# Shaping a nanobody against a HicB-like antitoxin

A surface that mixes acidic side chains, hydroxyl groups and small hydrophobic patches poses a chemical problem: a binder must cover the greasy parts while finding partners for the polar groups it takes away from water. Such a surface, built from strands, loops and helices, was the site on this target, a HicB-like antitoxin domain-containing protein from Fastidiosibacteraceae. Every structure and binding outcome described here was a prediction, with no experimental measurement behind it.

Target sequence: MRGDLMKYNINIQEDSNGEYLVTFPDVPEAVTTVEKLTELHTQAADALVSAFDFYIEDKKPIPIPQNIGVDYITLPVGLAAKVYLYNEWLASNLKKTDIASKIGIAPSNLDRLFNLRYRSKIEAIEQALGAFDKHLDIRVI

Starting nanobody: DVQLQESGGGLVQAGGSLRLSCAASGSISDFKLMGWWRQAPGKEREFVARINRKGSTELADSVKGRFTISIDSAENTLALQMNRLKPEDTAVYYCFALLRRPYWGQGTQVTVSS

Structure prediction before any mutation:
């Protein structure tokens, strides 16, 4: 996607329990429920992070959907940047220690960048992307 | 933190039965939803059955009338009773629990021979 926000399709179904079941066509491992639709963005993001952990553990690329329908959620920008960083690292076949050395940071600081639950500074994420000759492009829409 | 451990998978002839169990390492009393998903080779992971804290259940159309989901709160386990198994039910079955966040088991293989 040429600078598009990272969006994930959702399916929302009211079940027999009076709650809403939320599933993600592009990430089958992600599932959550919400009692009220005002909780959707937070619960959906948490479900996606938990599902992405499986991809990271398996060393598989995290899916980035190409076709976005009517119902979707947008990942928070910090999380989206970390997903891009992980996919770039995975595609590079470089070891984390080599990257940490190349950009001059401690290995533990690099490990935090790959931890989707750790809130990393955008500057640190961009610095790490620099190891792959990549840069973040920022747009307000 | 909660860990989920599936058991009870195996090889069974068509028409047979299996009972899957999922043991949770932490309390599940606060769960919002528990259930089973499955993944056959070359296919996406698909929903099988879920149960909420009030005991209300939902099953996929393909397994309605054959599968039953239940929770044993005293033993902190989720069960899936699978009857009249078909070769199409062959898959890895994953336990799922939604507490404050989702947790998945590592899966147990079910193989149904014709």

Positions were numbered sequentially along each chain, without an antibody numbering scheme. Each mutant was made from the best design so far, called the template, and compared with it. All changes were in the nanobody.

In the starting model, the nanobody's CDR2 lay against target residues D15, S16, N17 and L21. Its CDR3 covered target V31 to T33 and reached the helix bearing S50, while framework residues W37 and W104 rested on target V31 and on E29 and F54, respectively.

## CDR3 and the neighbouring loops

The first mutant, R to Y at position 101 in CDR3, was flagged as probably leaving predicted affinity unchanged. The arginine had stood near the like charge of target R117. Tyrosine removed that pairing and leaned on target D46, and the backbone of nanobody P102 gained a hydrogen bond to target S50. These apparent improvements brought no net benefit, and the template was kept.

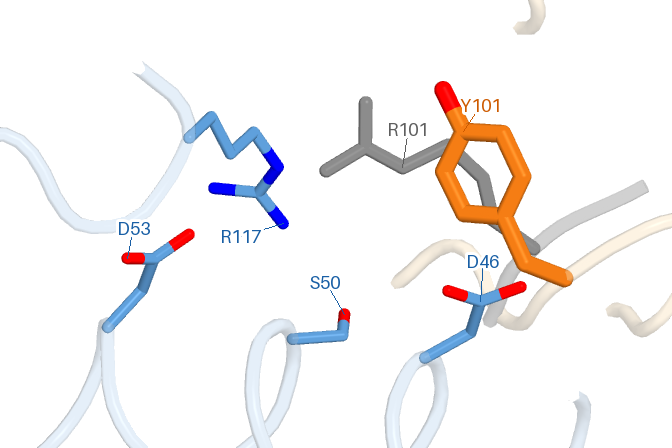
R to Y at position 101 near target D46, S50, D53 and R117, with the old side chain gray, the new one orange and target residues blue. Throughout, dashed lines are the polar contacts of just the one model drawn; the text counts only contacts that most of the models share.

With F to M at position 96, also in CDR3, the nanobody was predicted to be about as effective a binder as the template. Phenylalanine had rested against target V31. Methionine is also hydrophobic, but this mutant could not be placed reliably on the target, so the tie was uncertain evidence that it could do the same job. The change was not adopted.

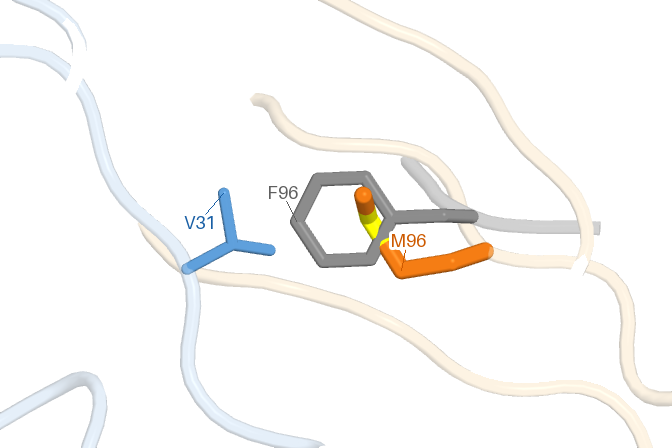
F to M at position 96, beside target V31.

A mutant combining L to F at position 33, S to K at 56, F to L at 96 and L to G at 98 was predicted to bind less well. In the template, L33 of CDR1 and S56 of CDR2 only grazed the target, whereas F96 covered target V31 and L98 covered T32 and T33. Shrinking the latter pair may have stripped away useful packing, but no dependable complex emerged and no single change could be blamed.

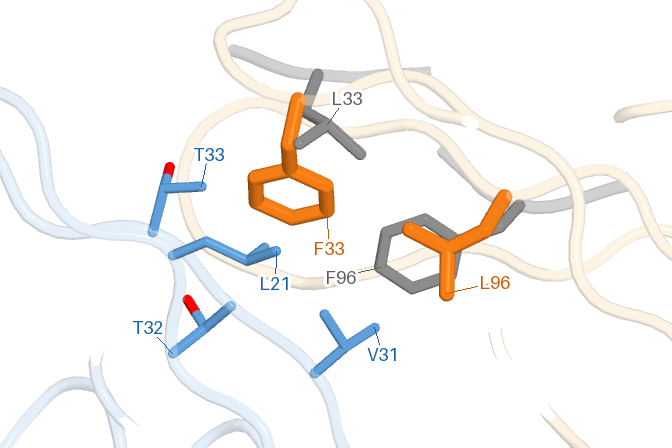
L to F at position 33 and F to L at 96, with target L21, V31, T32 and T33.

The change of R to P at position 50 in CDR2 compromised predicted affinity. Arginine had formed a salt bridge with target D15 and lain against L21. Proline has neither the charge nor the reach for this, and it constrains the backbone. Any of these could have mattered, since the mutant's position on the target was unresolved.

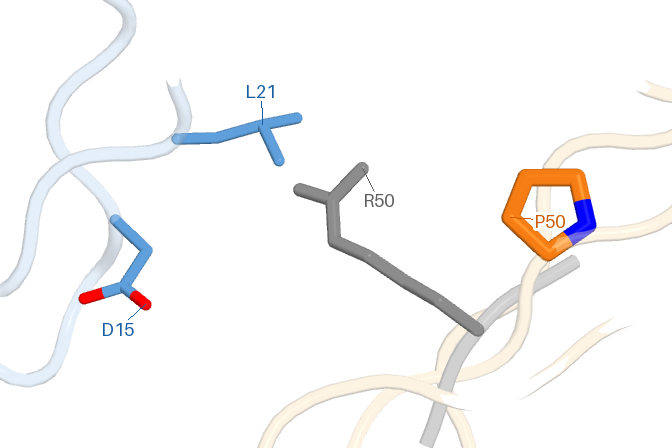
R to P at position 50, near target D15 and L21.

For F to Y at position 96 together with R to S at 101, predicted affinity stayed about the same. Tyrosine preserved the contact with target V31 and added a hydrogen bond to its backbone. Serine escaped the repulsion from target R117 but found no lasting partner. Again, more attractive contacts did not translate into an advantage, and the starting design remained the template.

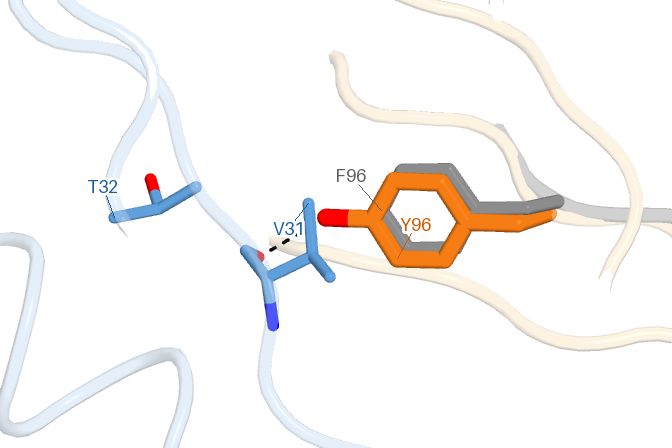
F to Y at position 96, with target V31 and T32.

## The central strand and adjoining helix

With K to R at position 32, L to M at 33, R to D at 100 and P to N at 102, computed binding came out far stronger than for the template. In CDR1, K32 had only brushed the target, whereas R32 hydrogen-bonded to target Q43 and the backbone of T33. M33 settled against target T33, which leucine had scarcely reached. In CDR3, D100 made no persistent contact, replacing an arginine that had hardly met target Q43.

Nanobody P102 had simply rested on target S50. Asparagine kept that contact, hydrogen-bonded to the backbone of target E29 and V31, and bonded to S50 through its own backbone. Unlike proline, asparagine can donate hydrogen bonds from both its side chain and its main chain. The new polar network plausibly explained the gain, although the four changes were not separated. All were carried into the new template, in which nanobody E58 also lay near the like charge of target D15.

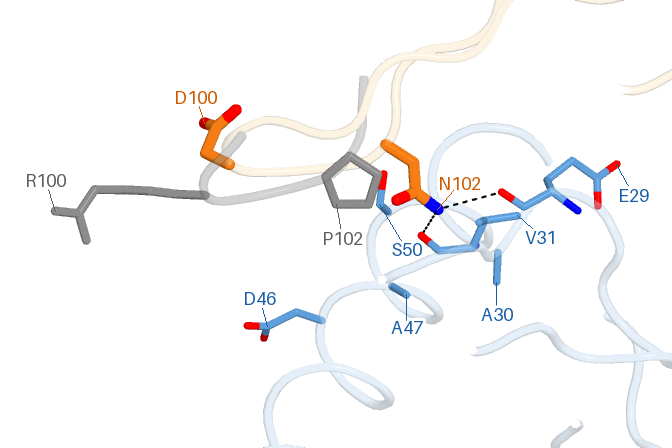
P to N at position 102 and R to D at 100, with target E29, A30, V31, D46, A47 and S50.

## CDR2 and the acidic patch

The change of R to K at position 50 was flagged as a gain in predicted affinity. Both residues formed a salt bridge with target D15 and lay against D15 and L21, so the contacts did not explain the difference. Lysine's smaller charged tip may simply have fitted better. This mutant became the template.

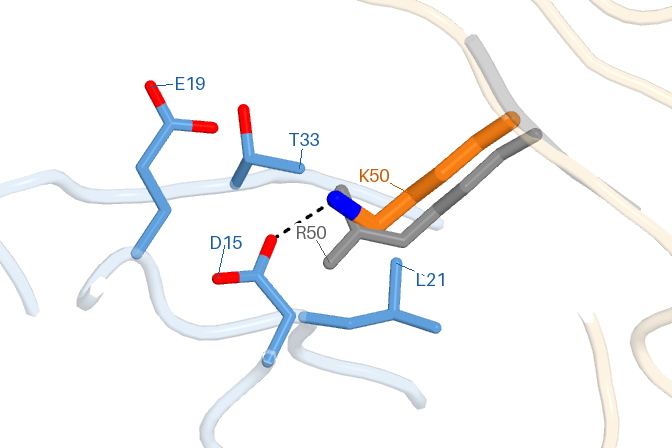
R to K at position 50, with target D15, E19, L21 and T33.

Carrying S to H at position 56 and R to K at 101, the next mutant was predicted to be a stronger binder. Histidine lay against target N17, which serine had only skimmed. R101, which by then had a salt bridge with target D53 as well as its clash of charge with R117, gave way to a lysine with only glancing contacts to target S50 and R117. Either the added packing or the eased repulsion could have helped, and both changes joined the template.

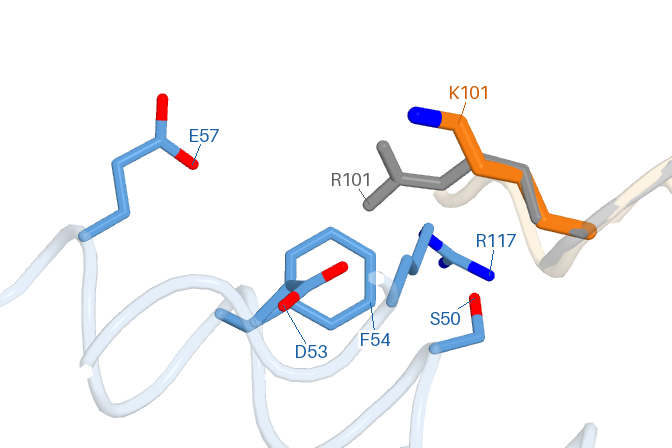
R to K at position 101, with target S50, D53, F54, E57 and R117.

## The target's exposed backbone and V31

Combining N to G at position 52 with N to P at 102 was predicted to be highly detrimental to binding. N52 in CDR2 had made only a faint contact with target E19, and glycine made no stable one. Proline still touched target S50 but lost the hydrogen bonds to E29, V31 and S50, while nanobody R45 gained a contact with target P28. The missing bonds were the likelier cause, although glycine might also have loosened CDR2. The template stood.

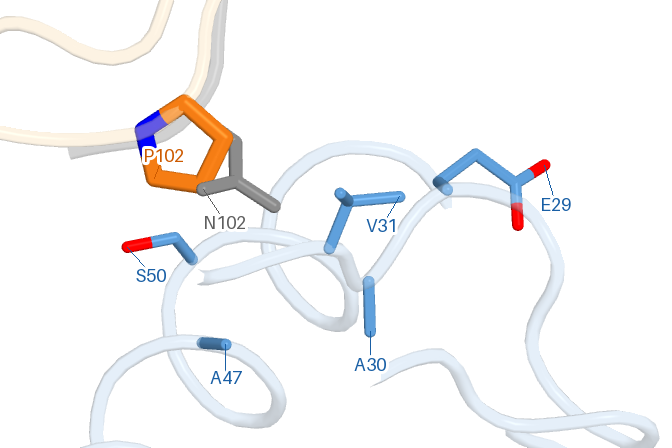
N to P at position 102, with target E29, A30, V31, A47 and S50.

The changes R to Q at position 32, N to R at 52, L to H at 98 and N to I at 102 severely compromised predicted affinity. No trustworthy binding geometry was found. Isoleucine could not have reproduced the side-chain hydrogen bonds of N102, glutamine shortened the reach towards target T33 and Q43, and histidine put a polar ring where leucine had met target T32. Their individual costs remained unknown.

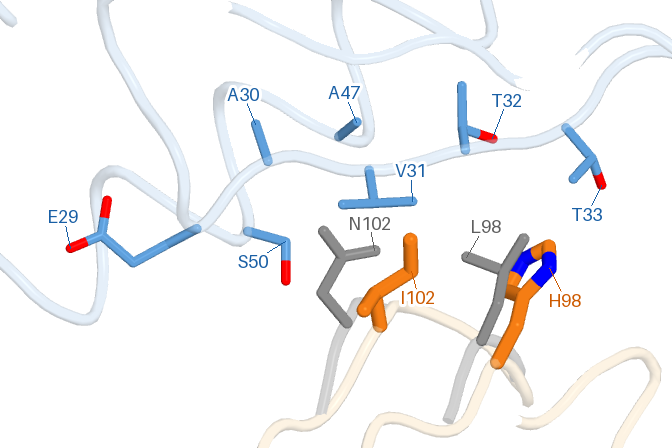
N to I at position 102 and L to H at 98, overlaid on the template's pose near target E29 to T33, A47 and S50.

For F to W at position 96, predicted affinity fell sharply. Tryptophan still contacted target V31, and nanobody R32 even gained a hydrogen bond to target T33, but N102 no longer nestled against target S50. Since methionine and tyrosine had appeared tolerable in the earlier template, the bulkier double ring may have disturbed the fit nearby.

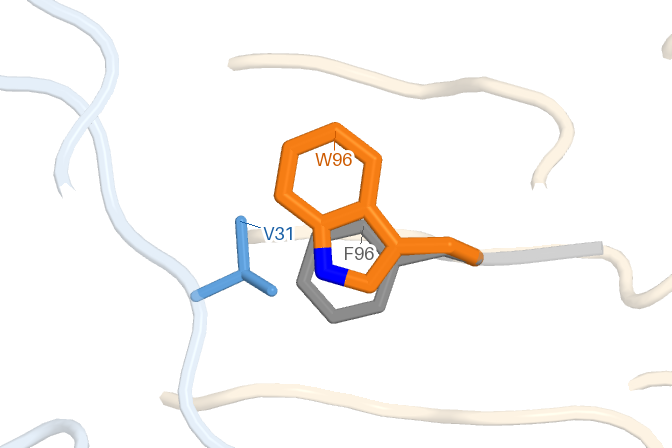
F to W at position 96, beside target V31.

## The S16 loop and the wider interface

With E to L at position 58 in CDR2, modelled binding came out far weaker. Glutamate, despite lying close to the negative charge of target D15, had hydrogen-bonded to both the side chain and backbone of target S16. Leucine gave up those bonds and rested on D15 and L21. Nanobody K50 gained a salt bridge and N52 a hydrogen bond, both with target E19, yet these did not compensate. The bonds to S16 apparently outweighed the repulsion.

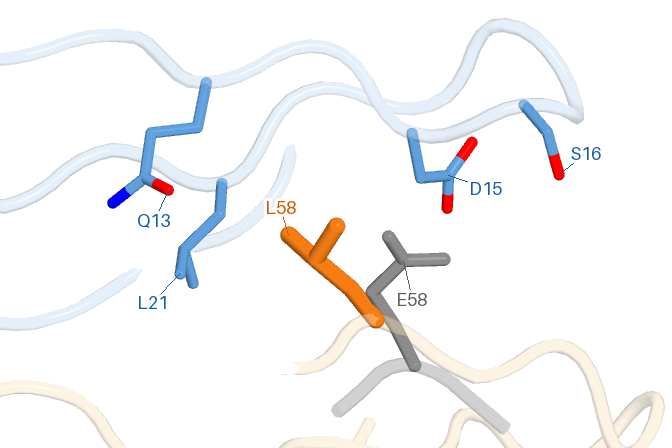
E to L at position 58, with target Q13, D15, S16 and L21.

A mutant with R to Y at position 32, E to Q at 58, L to Q at 98 and N to W at 102 was flagged for a large predicted loss of affinity. It altered the residues that hydrogen-bonded to target Q43, S16 and the E29 and V31 backbone, along with the leucine on target T32. Its placement was too uncertain to show whether glutamine could stand in for E58.

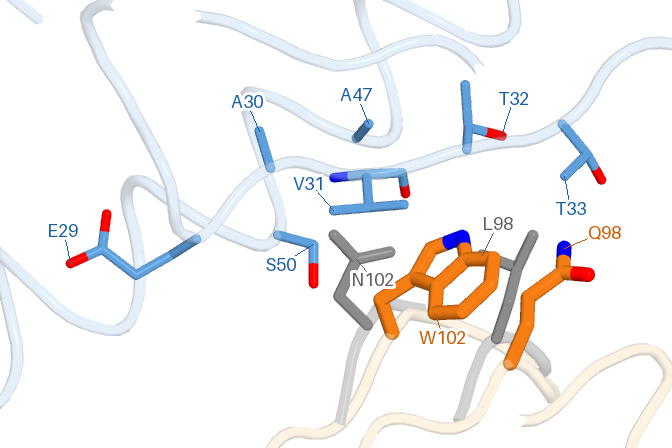
N to W at position 102 and L to Q at 98, overlaid on the template's pose near target E29 to T33, A47 and S50.

With K to R at position 50 and L to G at 98, the nanobody was expected to be a much weaker binder, and it had no well-defined pose. Arginine had already proved less favorable than lysine beside target D15. Glycine probably added to the cost by uncovering target T32 and making CDR3 more flexible, though it was never tested alone.

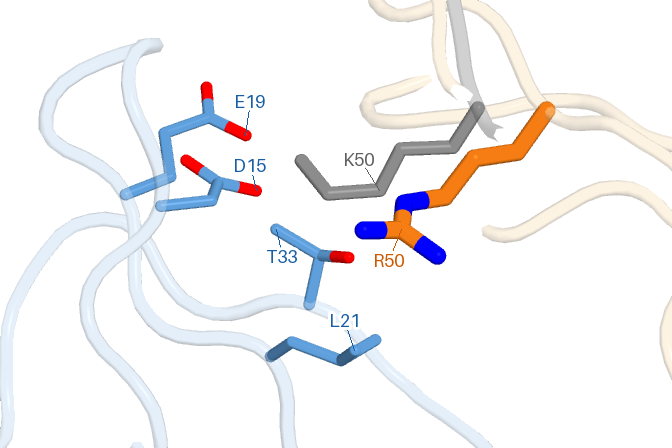
K to R at position 50, with target D15, E19, L21 and T33.

The combination of K to R at position 50, E to S at 58, L to F at 98 and L to G at 99 was predicted to harm binding greatly. Besides restoring arginine, it shortened the side chain that reached target S16 and enlarged the one on target T32. L99 had made no consistent target contact. Without a credible model of the complex, the loss could not be apportioned.

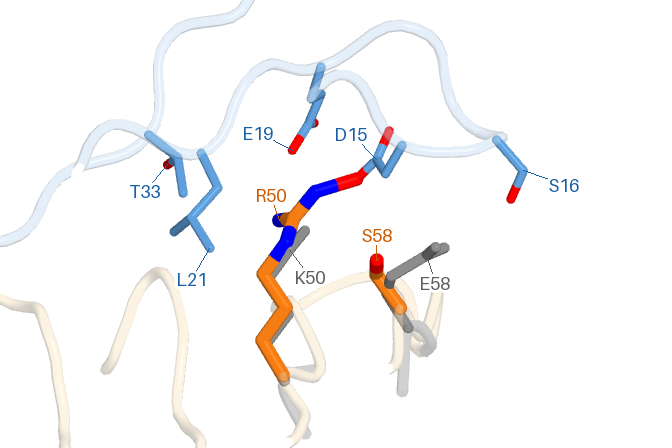
K to R at position 50 and E to S at 58, with target D15, S16, E19, L21 and T33.

Changing R to K at position 32, H to R at 56, E to F at 58 and N to R at 102 greatly reduced predicted affinity. The mutant could not be positioned with confidence. Lysine had earlier made little contact at position 32, arginine displaced the ring on target N17, and phenylalanine could not hydrogen-bond to target S16. Arginine at 102 offered donors, but perhaps on too long a side chain for the nearby target backbone.

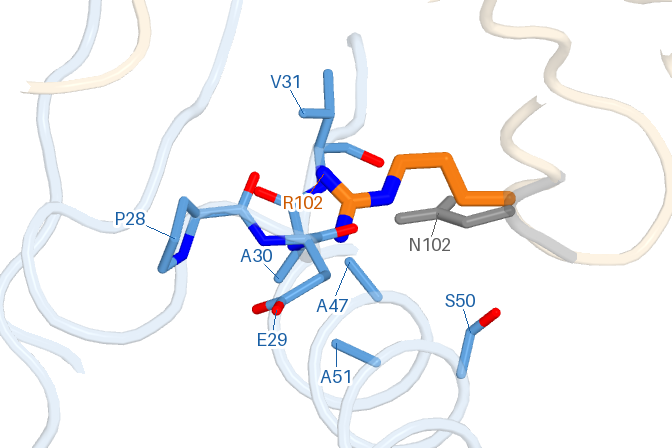
N to R at position 102, overlaid on the template's pose near target P28 to V31, A47, S50 and A51.

For E to P at position 58, predicted affinity dropped steeply. Proline touched target D15 but made no bonds to S16, and nanobody M33 lost its contact with target T33. New interactions of nanobody K50 and N52 with target E19, and of H56 with target N17, did not make up the difference. Leucine and proline thus shared the loss of the S16 bonds, which strengthened the inference that these mattered.

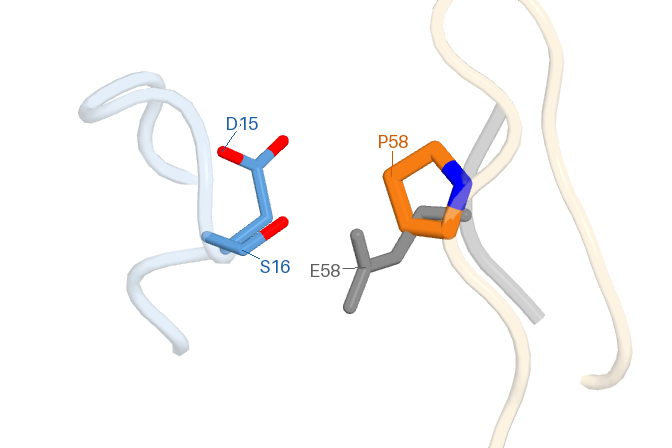
E to P at position 58, with target D15 and S16.

## What the target asked of a binder

The best design was the template established by the changes at positions 56 and 101. It differed from the start at R32, M33, K50, H56, D100, K101 and N102, had a confidently modelled interface, and was predicted to bind far better.

Final nanobody: DVQLQESGGGLVQAGGSLRLSCAASGSISDFRMMGWWRQAPGKEREFVAKINRKGHTELADSVKGRFTISIDSAENTLALQMNRLKPEDTAVYYCFALLDKNYWGQGTQVTVSS

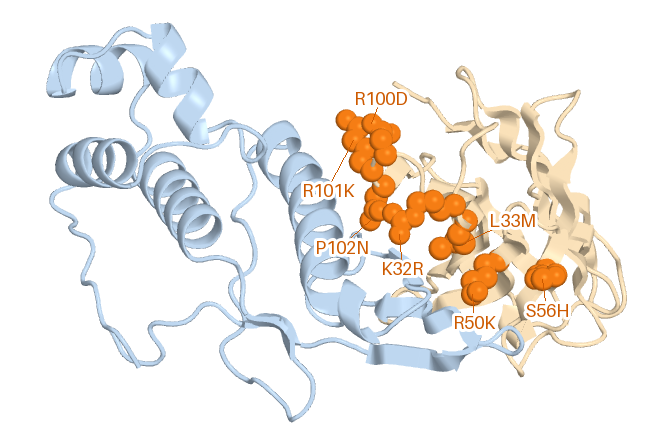
The final complex, with the target pale blue, the nanobody pale orange and side chains that differ from the start as orange spheres.

The predictions favored hydrogen-bonding side chains able to reach the target's backbone: asparagine at 102 for target E29 and V31, arginine at 32 for T33 and the Q43 side chain, and glutamate at 58 for S16. At position 50 they favored a positive charge against target D15, with lysine ahead of arginine. The evidence was most direct at 50 and 58, since 32 and 102 were only changed in combination.

Around these polar contacts, the models favored moderate bulk: phenylalanine at 96 on target V31, leucine at 98 on T32, methionine at 33 on T33 and histidine at 56 on N17. Framework residues W37, F47 and W104 completed the cover over target L21, V31 and F54, while positions 100 and 101 needed little direct contact. The predictions disfavored proline at 50, tryptophan at 96, and combinations that replaced L98 or N102. They also argued against trading E58 for a nonpolar residue, because removing its repulsion from target D15 also removed its hydrogen bonds to S16.